# Shaping a helical minibinder for a sigma-70 factor

A surface that mixes aromatic rings and aliphatic side chains with charged groups poses a chemical problem: a binder must shield the oily parts from water without burying any charge that lacks a partner. The site considered here is such a surface, on a DNA-directed RNA polymerase sigma-70 factor from Odoribacteraceae. Every structure and binding outcome below comes from computational prediction rather than measurement.

Target sequence: MHTNEQFIKALNRKKEEAFQTLFKDYYASLVMYAMHYVRQEVAEDIVQDLMTLLWEKDTYFDSISAFHSFIYLFIRNRSINHLKHQKAELNYINYQQGESISDESEVFQVMEEEIYRIFFNVIDQLPERCKEIFKLHLAGKKENEIASQLGISLSTVKSQKQKAFQRLKERLNPLFFFLLFM

Starting binder, 65 residues: SPTREEAIVGIKKFLKHLRRRLRELRERLKTAGGKEAENLKRQIIVLKRIIDVFEIILADAKAEQ

Co-folded model of the target and the binder:
């Protein structure tokens, strides 16, 4: 894994390794983020447009934070524009009110989306049984229902959920610091 | 990396935000119908579970002190 500094330098120089990192570490979470606004097919198109833009245009980022702000705002703006073209009267009104309502809300939204990105990336990287259990938990299943469905003990369900929570805590801990400044 | 106390405050702020979003989704659901209502119900279920996860993470952080 490259450091954030190494990644940003490689990205600014259009190195193939930076784009491999983009597809490996960002693609799925950016699609999930865009799907808050649009259906999956459209979300994938928007994320692919972002990847093309980063490859083709003279973008430059001073930091990982600047990069994250850019990509999440790009996705959000393209998703909102898509909604405007389809049936966007309510979304247009909310967009105008959002700009006049709160700058703090927009900044917090960017941080929230980064937390979601890490959250779902951690889940995707869990061992297969642990991931299976956690996805059923997120779908609303109770622990005894998960145990029955998977044919395992309740204690196994509880221990696997605890392992998932520990991994989430470790990966999310640095980001909670940044929420102090919001 | 943050101190334990700083992490606790950050998690609390994020939980406050998530709970606000949950209230907003529930309000939208009151006037929604059809596929929109079904989508909102799914979003509410997922969000409640994410809140549960962060509440457990918060409790663990407090207990380690």
């Amino acid at each position: 894994m490259h450091t954030n500094e190494q990644f940003i330098k490689a990205l600014n120089r259009k190195k193939e390794e930076a784009f491999q990192t983009l597809f490996k570490d960002y693609y799925a979470s950016l699609v999930m983020y865009a799907m808050h606004y649009v259906r999956q097919e459209v979300a994938e198109d928007i994320v692919q447009d972002l990847m093309t833009l980063l490859w083709e245009k003279d973008t430059y980022f001073d930091s990982i934070s600047a990069f994250h702000s850019f990509i999440y705002l790009f996705i959000r703006n393209r998703s909102i524009n898509h909604l405007k073209h389809q049936k966007a009267e309510l979304n247009y009104i909310n967009y105008q009110q959002g700009e006049s309502i709160s700058d703090e809300s927009e900044v917090f939204q960017v941080m929230e989306e980064e937390i979601y990105r890490i959250f779902f990336n951690v889940i995707d990287q869990l061992p297969e049984r642990c991931k299976e259990i956690f996805k059923l938990h997120l779908a609303g299943k109770k622990e005894n229902e998960i145990a029955s469905q998977l044919g395992i003990s309740l204690s196994t369900v509880k221990s696997q959920k605890q392992k998932a929570f520990q991994r989430l805590k470790e990966r999310l801990n640095p980001l909670f610091f940044f929420l102090l400044f919001m | 990396s943050p101190t334990r106390e700083e992490a606790i405050v950050g998690i609390k702020k994020f939980l406050k935000h998530l709970r606000r979003r949950l209230r907003e989704l529930r309000e939208r659901l009151k006037t929604a119908g059809g596929k929109e209502a079904e989508n909102l119900k799914r979003q509410i279920i997922v969000l409640k579970r994410i809140i549960d996860v962060f509440e457990i993470i918060l409790a663990d952080a407090k207990a380690e002190q």

Each variant makes one swap in the incumbent, the best design so far.

## The binder's first helix and leading loop

Is the F14W variant predicted to bind more tightly than the starting design? No, about as tightly. The start has no reliable placement on the target, whereas Trp14, in the binder's first helix, rests against target Phe108, Glu112, Ile115, Phe176 and Leu179. The larger ring finds a mostly nonpolar seat, but those contacts bring no clear advantage, and Phe14 stays.

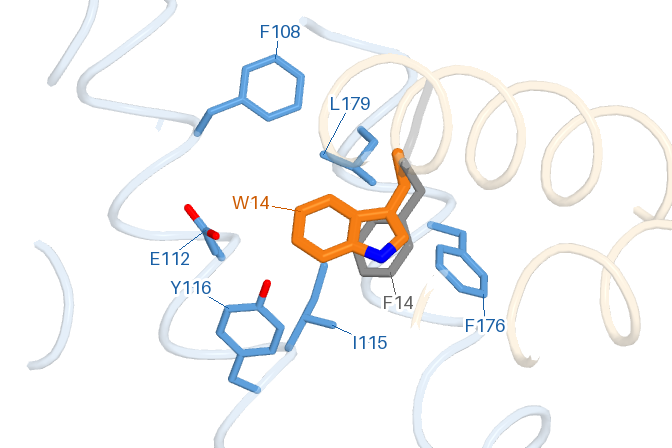
F14W near target Phe108, Ile115 and Phe176, with the old side chain gray, the new one orange and target residues blue. These views use one predicted model apiece and draw its polar contacts as dashes; only those that persist from model to model count as bonds in the text.

Is P2W better, worse or the same for predicted binding? Worse. Tryptophan replaces a rigid proline in the binder's leading loop. Neither version settles into a dependable pose, so no contacts explain the loss.

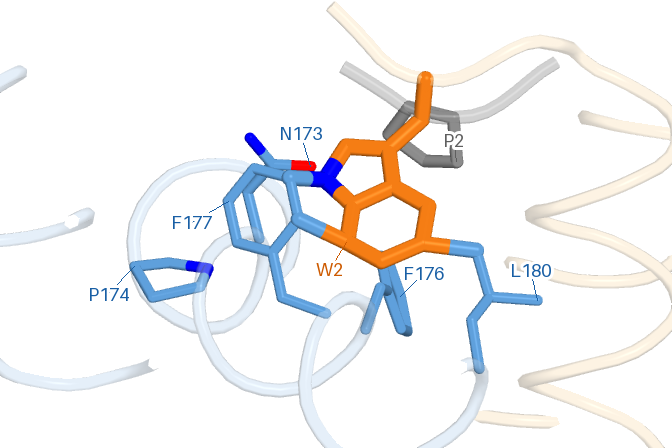
P2W with target Phe176, Phe177 and Leu180.

Does H17D outperform the incumbent in modelled binding? No, it underperforms. The swap replaces a ring on the first helix with a short, negatively charged side chain. Placement is uncertain before and after, leaving the cause open.

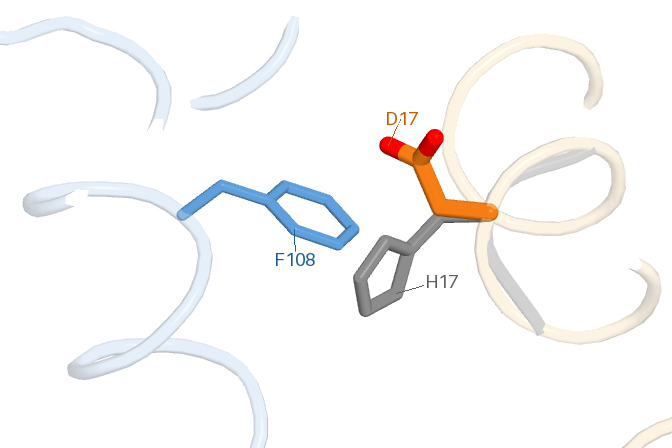
H17D near target Phe108, with the old binder laid onto the new pose.

## Along the second helix

Would you expect I45N to loosen the binder's hold? No, it is predicted to tighten it. The binder now takes a definite pose, although its new Asn45 makes no consistent contact with the target. Removing an oily side chain may discourage competing arrangements, but no direct interaction accounts for the gain. I45N is carried forward.

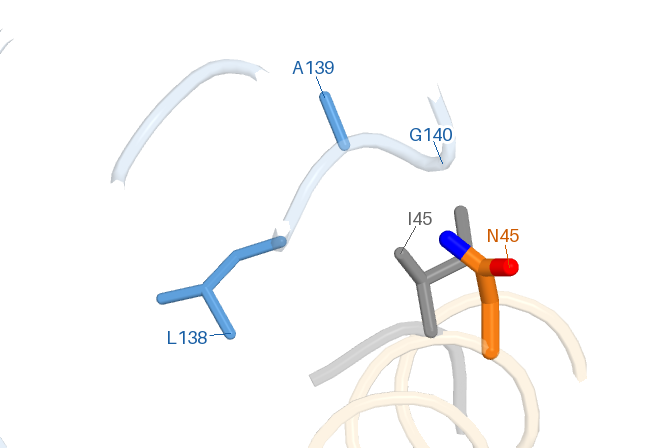
I45N with target Leu138, Ala139 and Gly140.

Is the V53Q variant computed to bind more tightly than this incumbent? No, less tightly. Binder Val53 nestles against target Phe119, Phe134 and Phe165; with glutamine, the binder can no longer be placed reliably. A polar amide probably gives up water among these rings without finding hydrogen bonds in return.

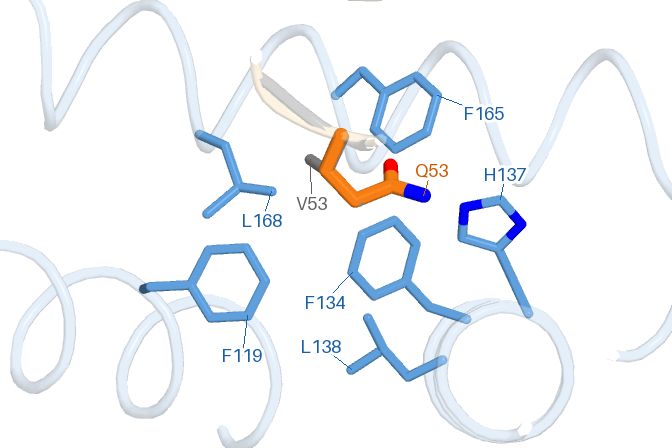
V53Q laid onto the earlier design's pose, among target Phe119, Phe134 and Phe165.

Is predicted binding better, worse or the same with R49S? Far better. Binder Arg49 lies against target Leu138 and Gly140, whereas Ser49 meets target Phe119 and Phe165 and hydrogen-bonds to His137. The pose shifts: binder Pro2, Ala7 and Lys13 gain contact with target Phe181, Phe177 and Phe108, respectively, while binder Glu6 leaves target Phe177 and Leu180, and binder Val9 also leaves Leu180. The small hydroxyl side chain plausibly permits a closer fit than the long, charged arginine. R49S joins the incumbent.

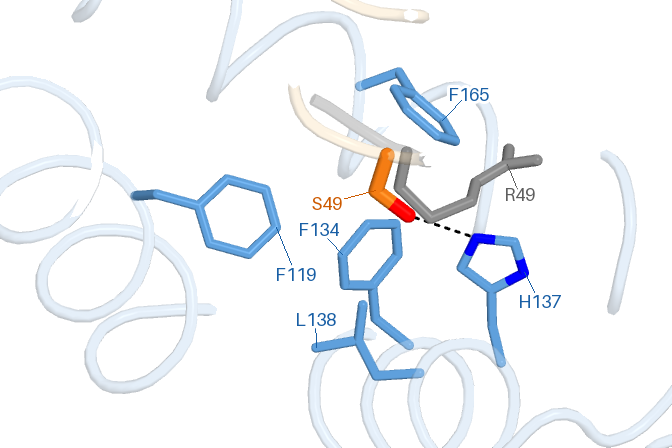
R49S near target Phe119, His137 and Phe165, with the old binder laid onto the new pose.

## Across the two-helix face

Does A7K outperform the incumbent in predicted binding? Yes, it does. Alanine and lysine at this first-helix position both touch target Phe177. Elsewhere, binder Asn39 loses target Met35, and binder Val53 and Phe54 lose target Leu172. Lysine's hydrocarbon stem might cover the ring more fully, though the contacts alone do not explain the improvement. A7K is kept.

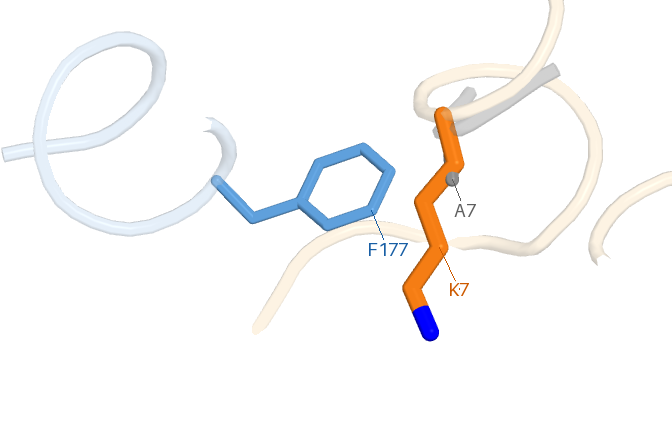
A7K beside target Phe177.

Would you expect F14M to loosen the hold? Yes, the modelled hold loosens. Binder Phe14 spans target Phe108, Glu112, Ile115 and Phe176. Methionine keeps Phe108 and Ile115 and adds Met111, but gives up the other two. Although the second helix gains contacts, binder Pro2 and Ile11 lose aromatic partners, and binder Lys13 loses its salt bridge to target Glu104. A flexible chain seems to brace this end less well than a flat ring.

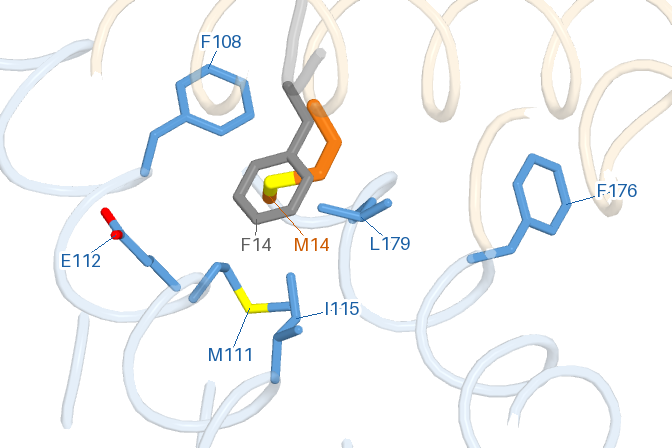
F14M among target Phe108, Met111, Ile115 and Phe176.

Is the R20V variant predicted to bind more tightly than the incumbent? No, about as tightly. Arg20, on the binder's first helix, only grazes target Ser105, and valine has no lasting partner. The position appears too peripheral for its charge or length to matter much, and arginine stays.

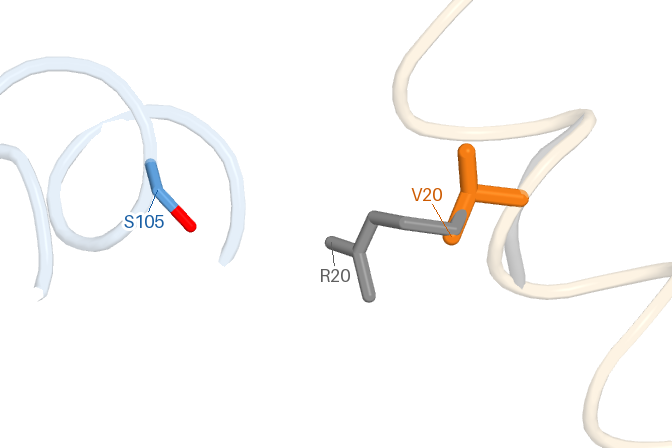
R20V beside target Ser105.

Is F54M better, worse or the same for computed binding? Far worse. From the second helix, binder Phe54 bridges target Ile115 and Phe176, while methionine reaches only Phe176. New contacts from binder Ile50 and Ile57 do not compensate. The ring's breadth probably matters for joining these two parts of the target surface.

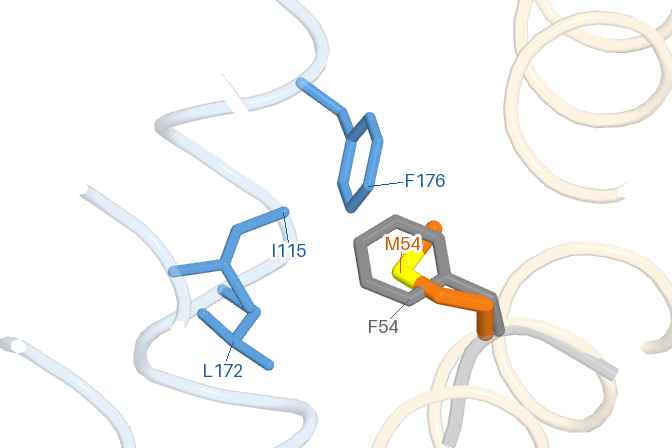
F54M with target Ile115, Leu172 and Phe176.

Does H17Y outperform the incumbent? No, they are predicted to bind alike. Binder His17 leans on target Phe108 and hydrogen-bonds to Glu112. Tyrosine preserves both interactions and adds packing against target Ser105 and Glu112. Either ring with a hydrogen-bond donor appears sufficient, so the incumbent keeps histidine.

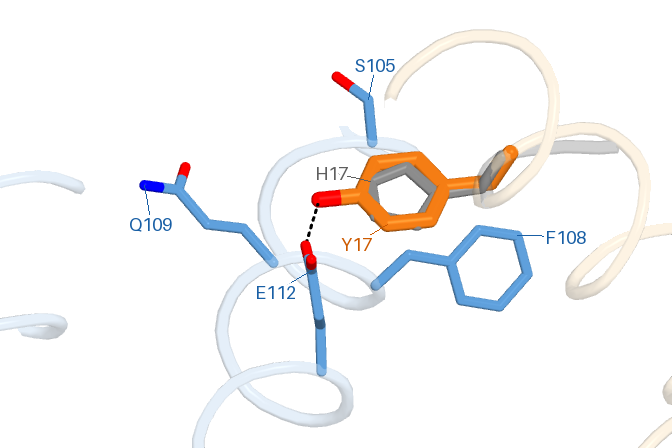
H17Y with target Ser105, Phe108 and Glu112.

Would you expect F14K to loosen the hold? Yes, and the predicted loss is large. Binder Lys14 touches only target Met111, abandoning all of the phenylalanine's partners. Binder Ile57 also leaves target Phe177, though binder Gln43 and Ile50 pick up target His36 and Ile115. Putting a charge into a largely oily seat likely compounds the cost of losing the ring.

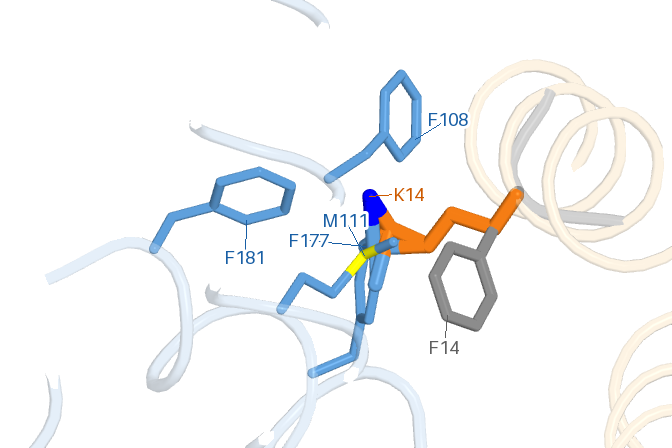
F14K near target Phe108 and Met111, with the old binder laid onto the new pose.

Is the I11Y variant modelled to bind more tightly than the incumbent? No, far less tightly. Ile11, in the binder's first helix, fits against target Phe176 and Phe177. Tyrosine keeps Phe176 and hydrogen-bonds to target Asn173, but loses Phe177. Contacts rearrange elsewhere too, with binder Phe14, Ile56 and Ile57 each losing a partner. The longer, rigid side chain seems to disturb more packing than its hydrogen bond can repay.

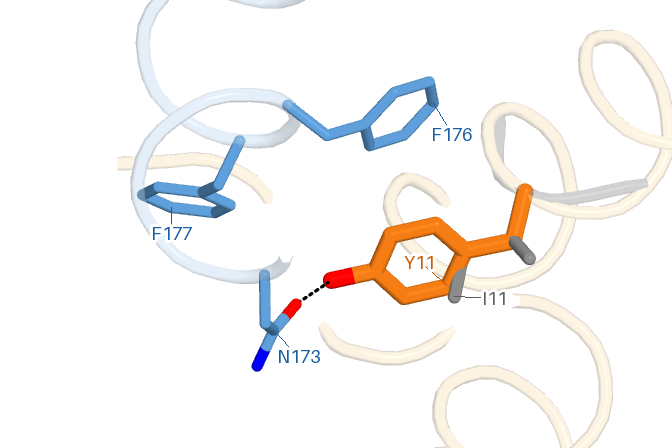
I11Y near target Asn173, Phe176 and Phe177, with the old binder laid onto the new pose.

Is predicted binding better, worse or the same with F14A? Worse. Binder Ala14 reaches only target Leu179. Binder Lys7 and Ile11 both come away from target Phe177, while binder Pro2 moves onto it from Phe181. A methyl group presumably cannot fill the ring's space, though the penalty is smaller than with charged lysine.

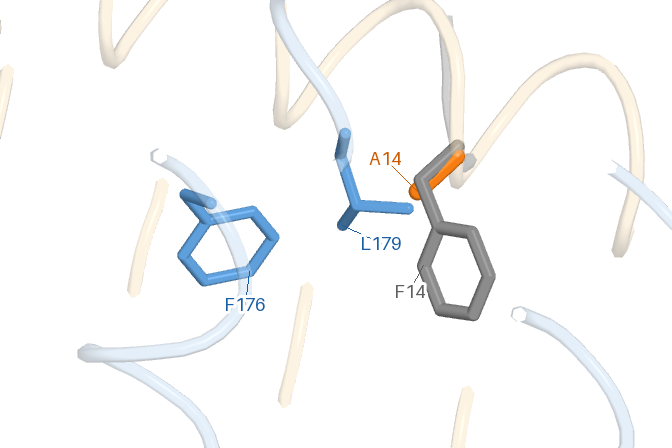
F14A near target Phe176 and Leu179, with the old binder laid onto the new pose.

## The second helix and its aromatic neighbours

Does D52Y outperform the incumbent in computed binding? No, they perform about alike. Binder Asp52 and its tyrosine replacement both lie against target Phe165. The added ring finds no new partner, suggesting a tolerant position at the rim. Aspartate stays.

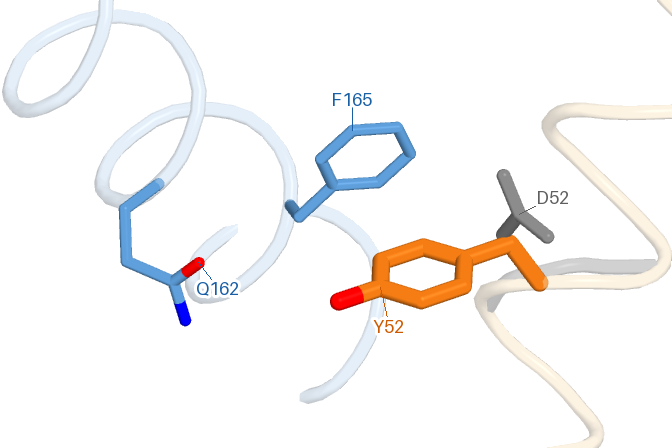
D52Y with target Gln162 and Phe165.

Would you expect I50T to loosen the hold? Yes, it is predicted to loosen greatly. Binder Ile50 presses against target Tyr116 and Phe119; threonine leaves both and touches target Ile115 instead. Binder Phe14 also loses target Glu112. Threonine is branched like isoleucine, but is probably too short and polar to cover these rings.

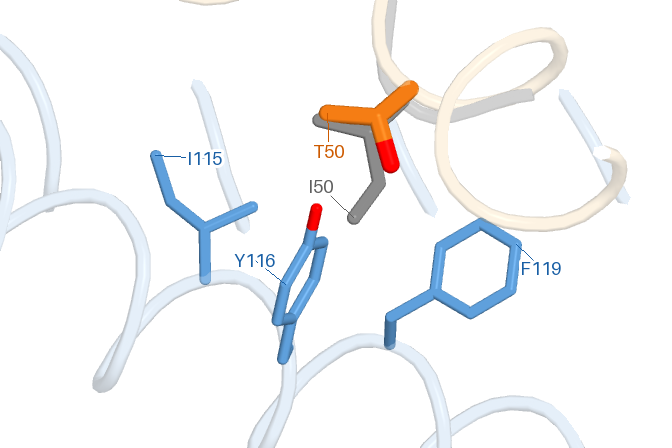
I50T near target Ile115, Tyr116 and Phe119, with the old binder laid onto the new pose.

Is the I57S variant expected to bind more tightly than the incumbent? No, less tightly. Binder Ile57 covers target Asn173 and Phe177. Serine hydrogen-bonds to Asn173 but loses the ring, and neighbouring binder Ile56 parts from target Lys169. As with I11Y, a new hydrogen bond appears to be a poor trade for nonpolar packing.

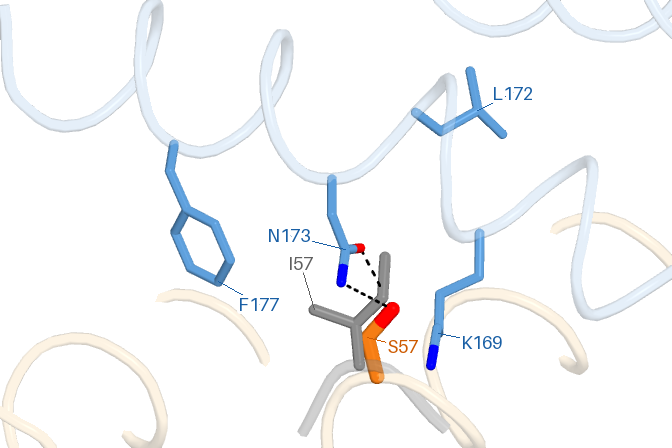
I57S with target Lys169, Asn173 and Phe177.

Is F54W better, worse or the same for predicted binding? Far worse. Binder Trp54 retains target Ile115 but loses Phe176. Despite gains along the second helix, binder Phe14 loses target Glu112 and Phe176, and binder Lys7 loses target Phe177. The bulkier ring may push the first helix out of position. Since methionine also fares badly, this spot seems to depend on shape as well as oiliness.

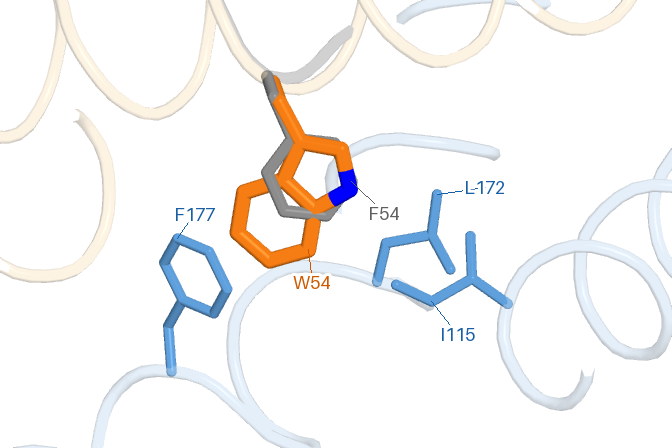
F54W near target Ile115, Leu172 and Phe177, with the old binder laid onto the new pose.

## The whole interface

The best design carries I45N, R49S and A7K. It is predicted to bind far better than the start, with a confidently modelled interface in which binder Asn45 now touches target Leu138 and hydrogen-bonds to its backbone.

Final sequence: SPTREEKIVGIKKFLKHLRRRLRELRERLKTAGGKEAENLKRQINVLKSIIDVFEIILADAKAEQ

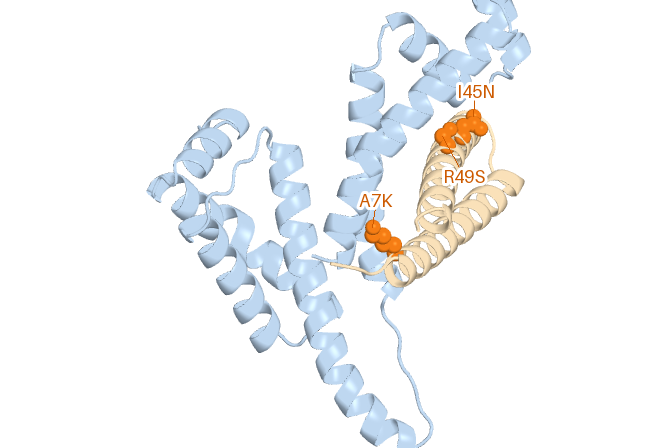
The final complex, with the target pale blue, the binder pale orange and side chains that differ from the start as orange spheres.

The predictions favor a closely fitted nonpolar core. Binder positions 14 and 54 need aromatic rings against target Ile115 and Phe176. Phenylalanine suits both; tryptophan is costly at 54 and neutral at 14, where it is tested only in the starting design. Branched hydrocarbons suit binder positions 11, 50, 53 and 57, which face the target's aromatic rings.

Beside that core, the predictions favor small, polar serine at binder position 49, asparagine at 45 and lysine at 7. Position 17 accepts either histidine or tyrosine as a partner for target Glu112. Binder Lys13, Arg21 and Asp60 form modelled salt bridges with target Glu104, Glu112 and Lys169, although no swap tests their value, while binder positions 20 and 52 tolerate the changes tried. The changes to avoid are putting charged or polar groups into the core, shrinking its side chains, and adding bulk at 11 or 54.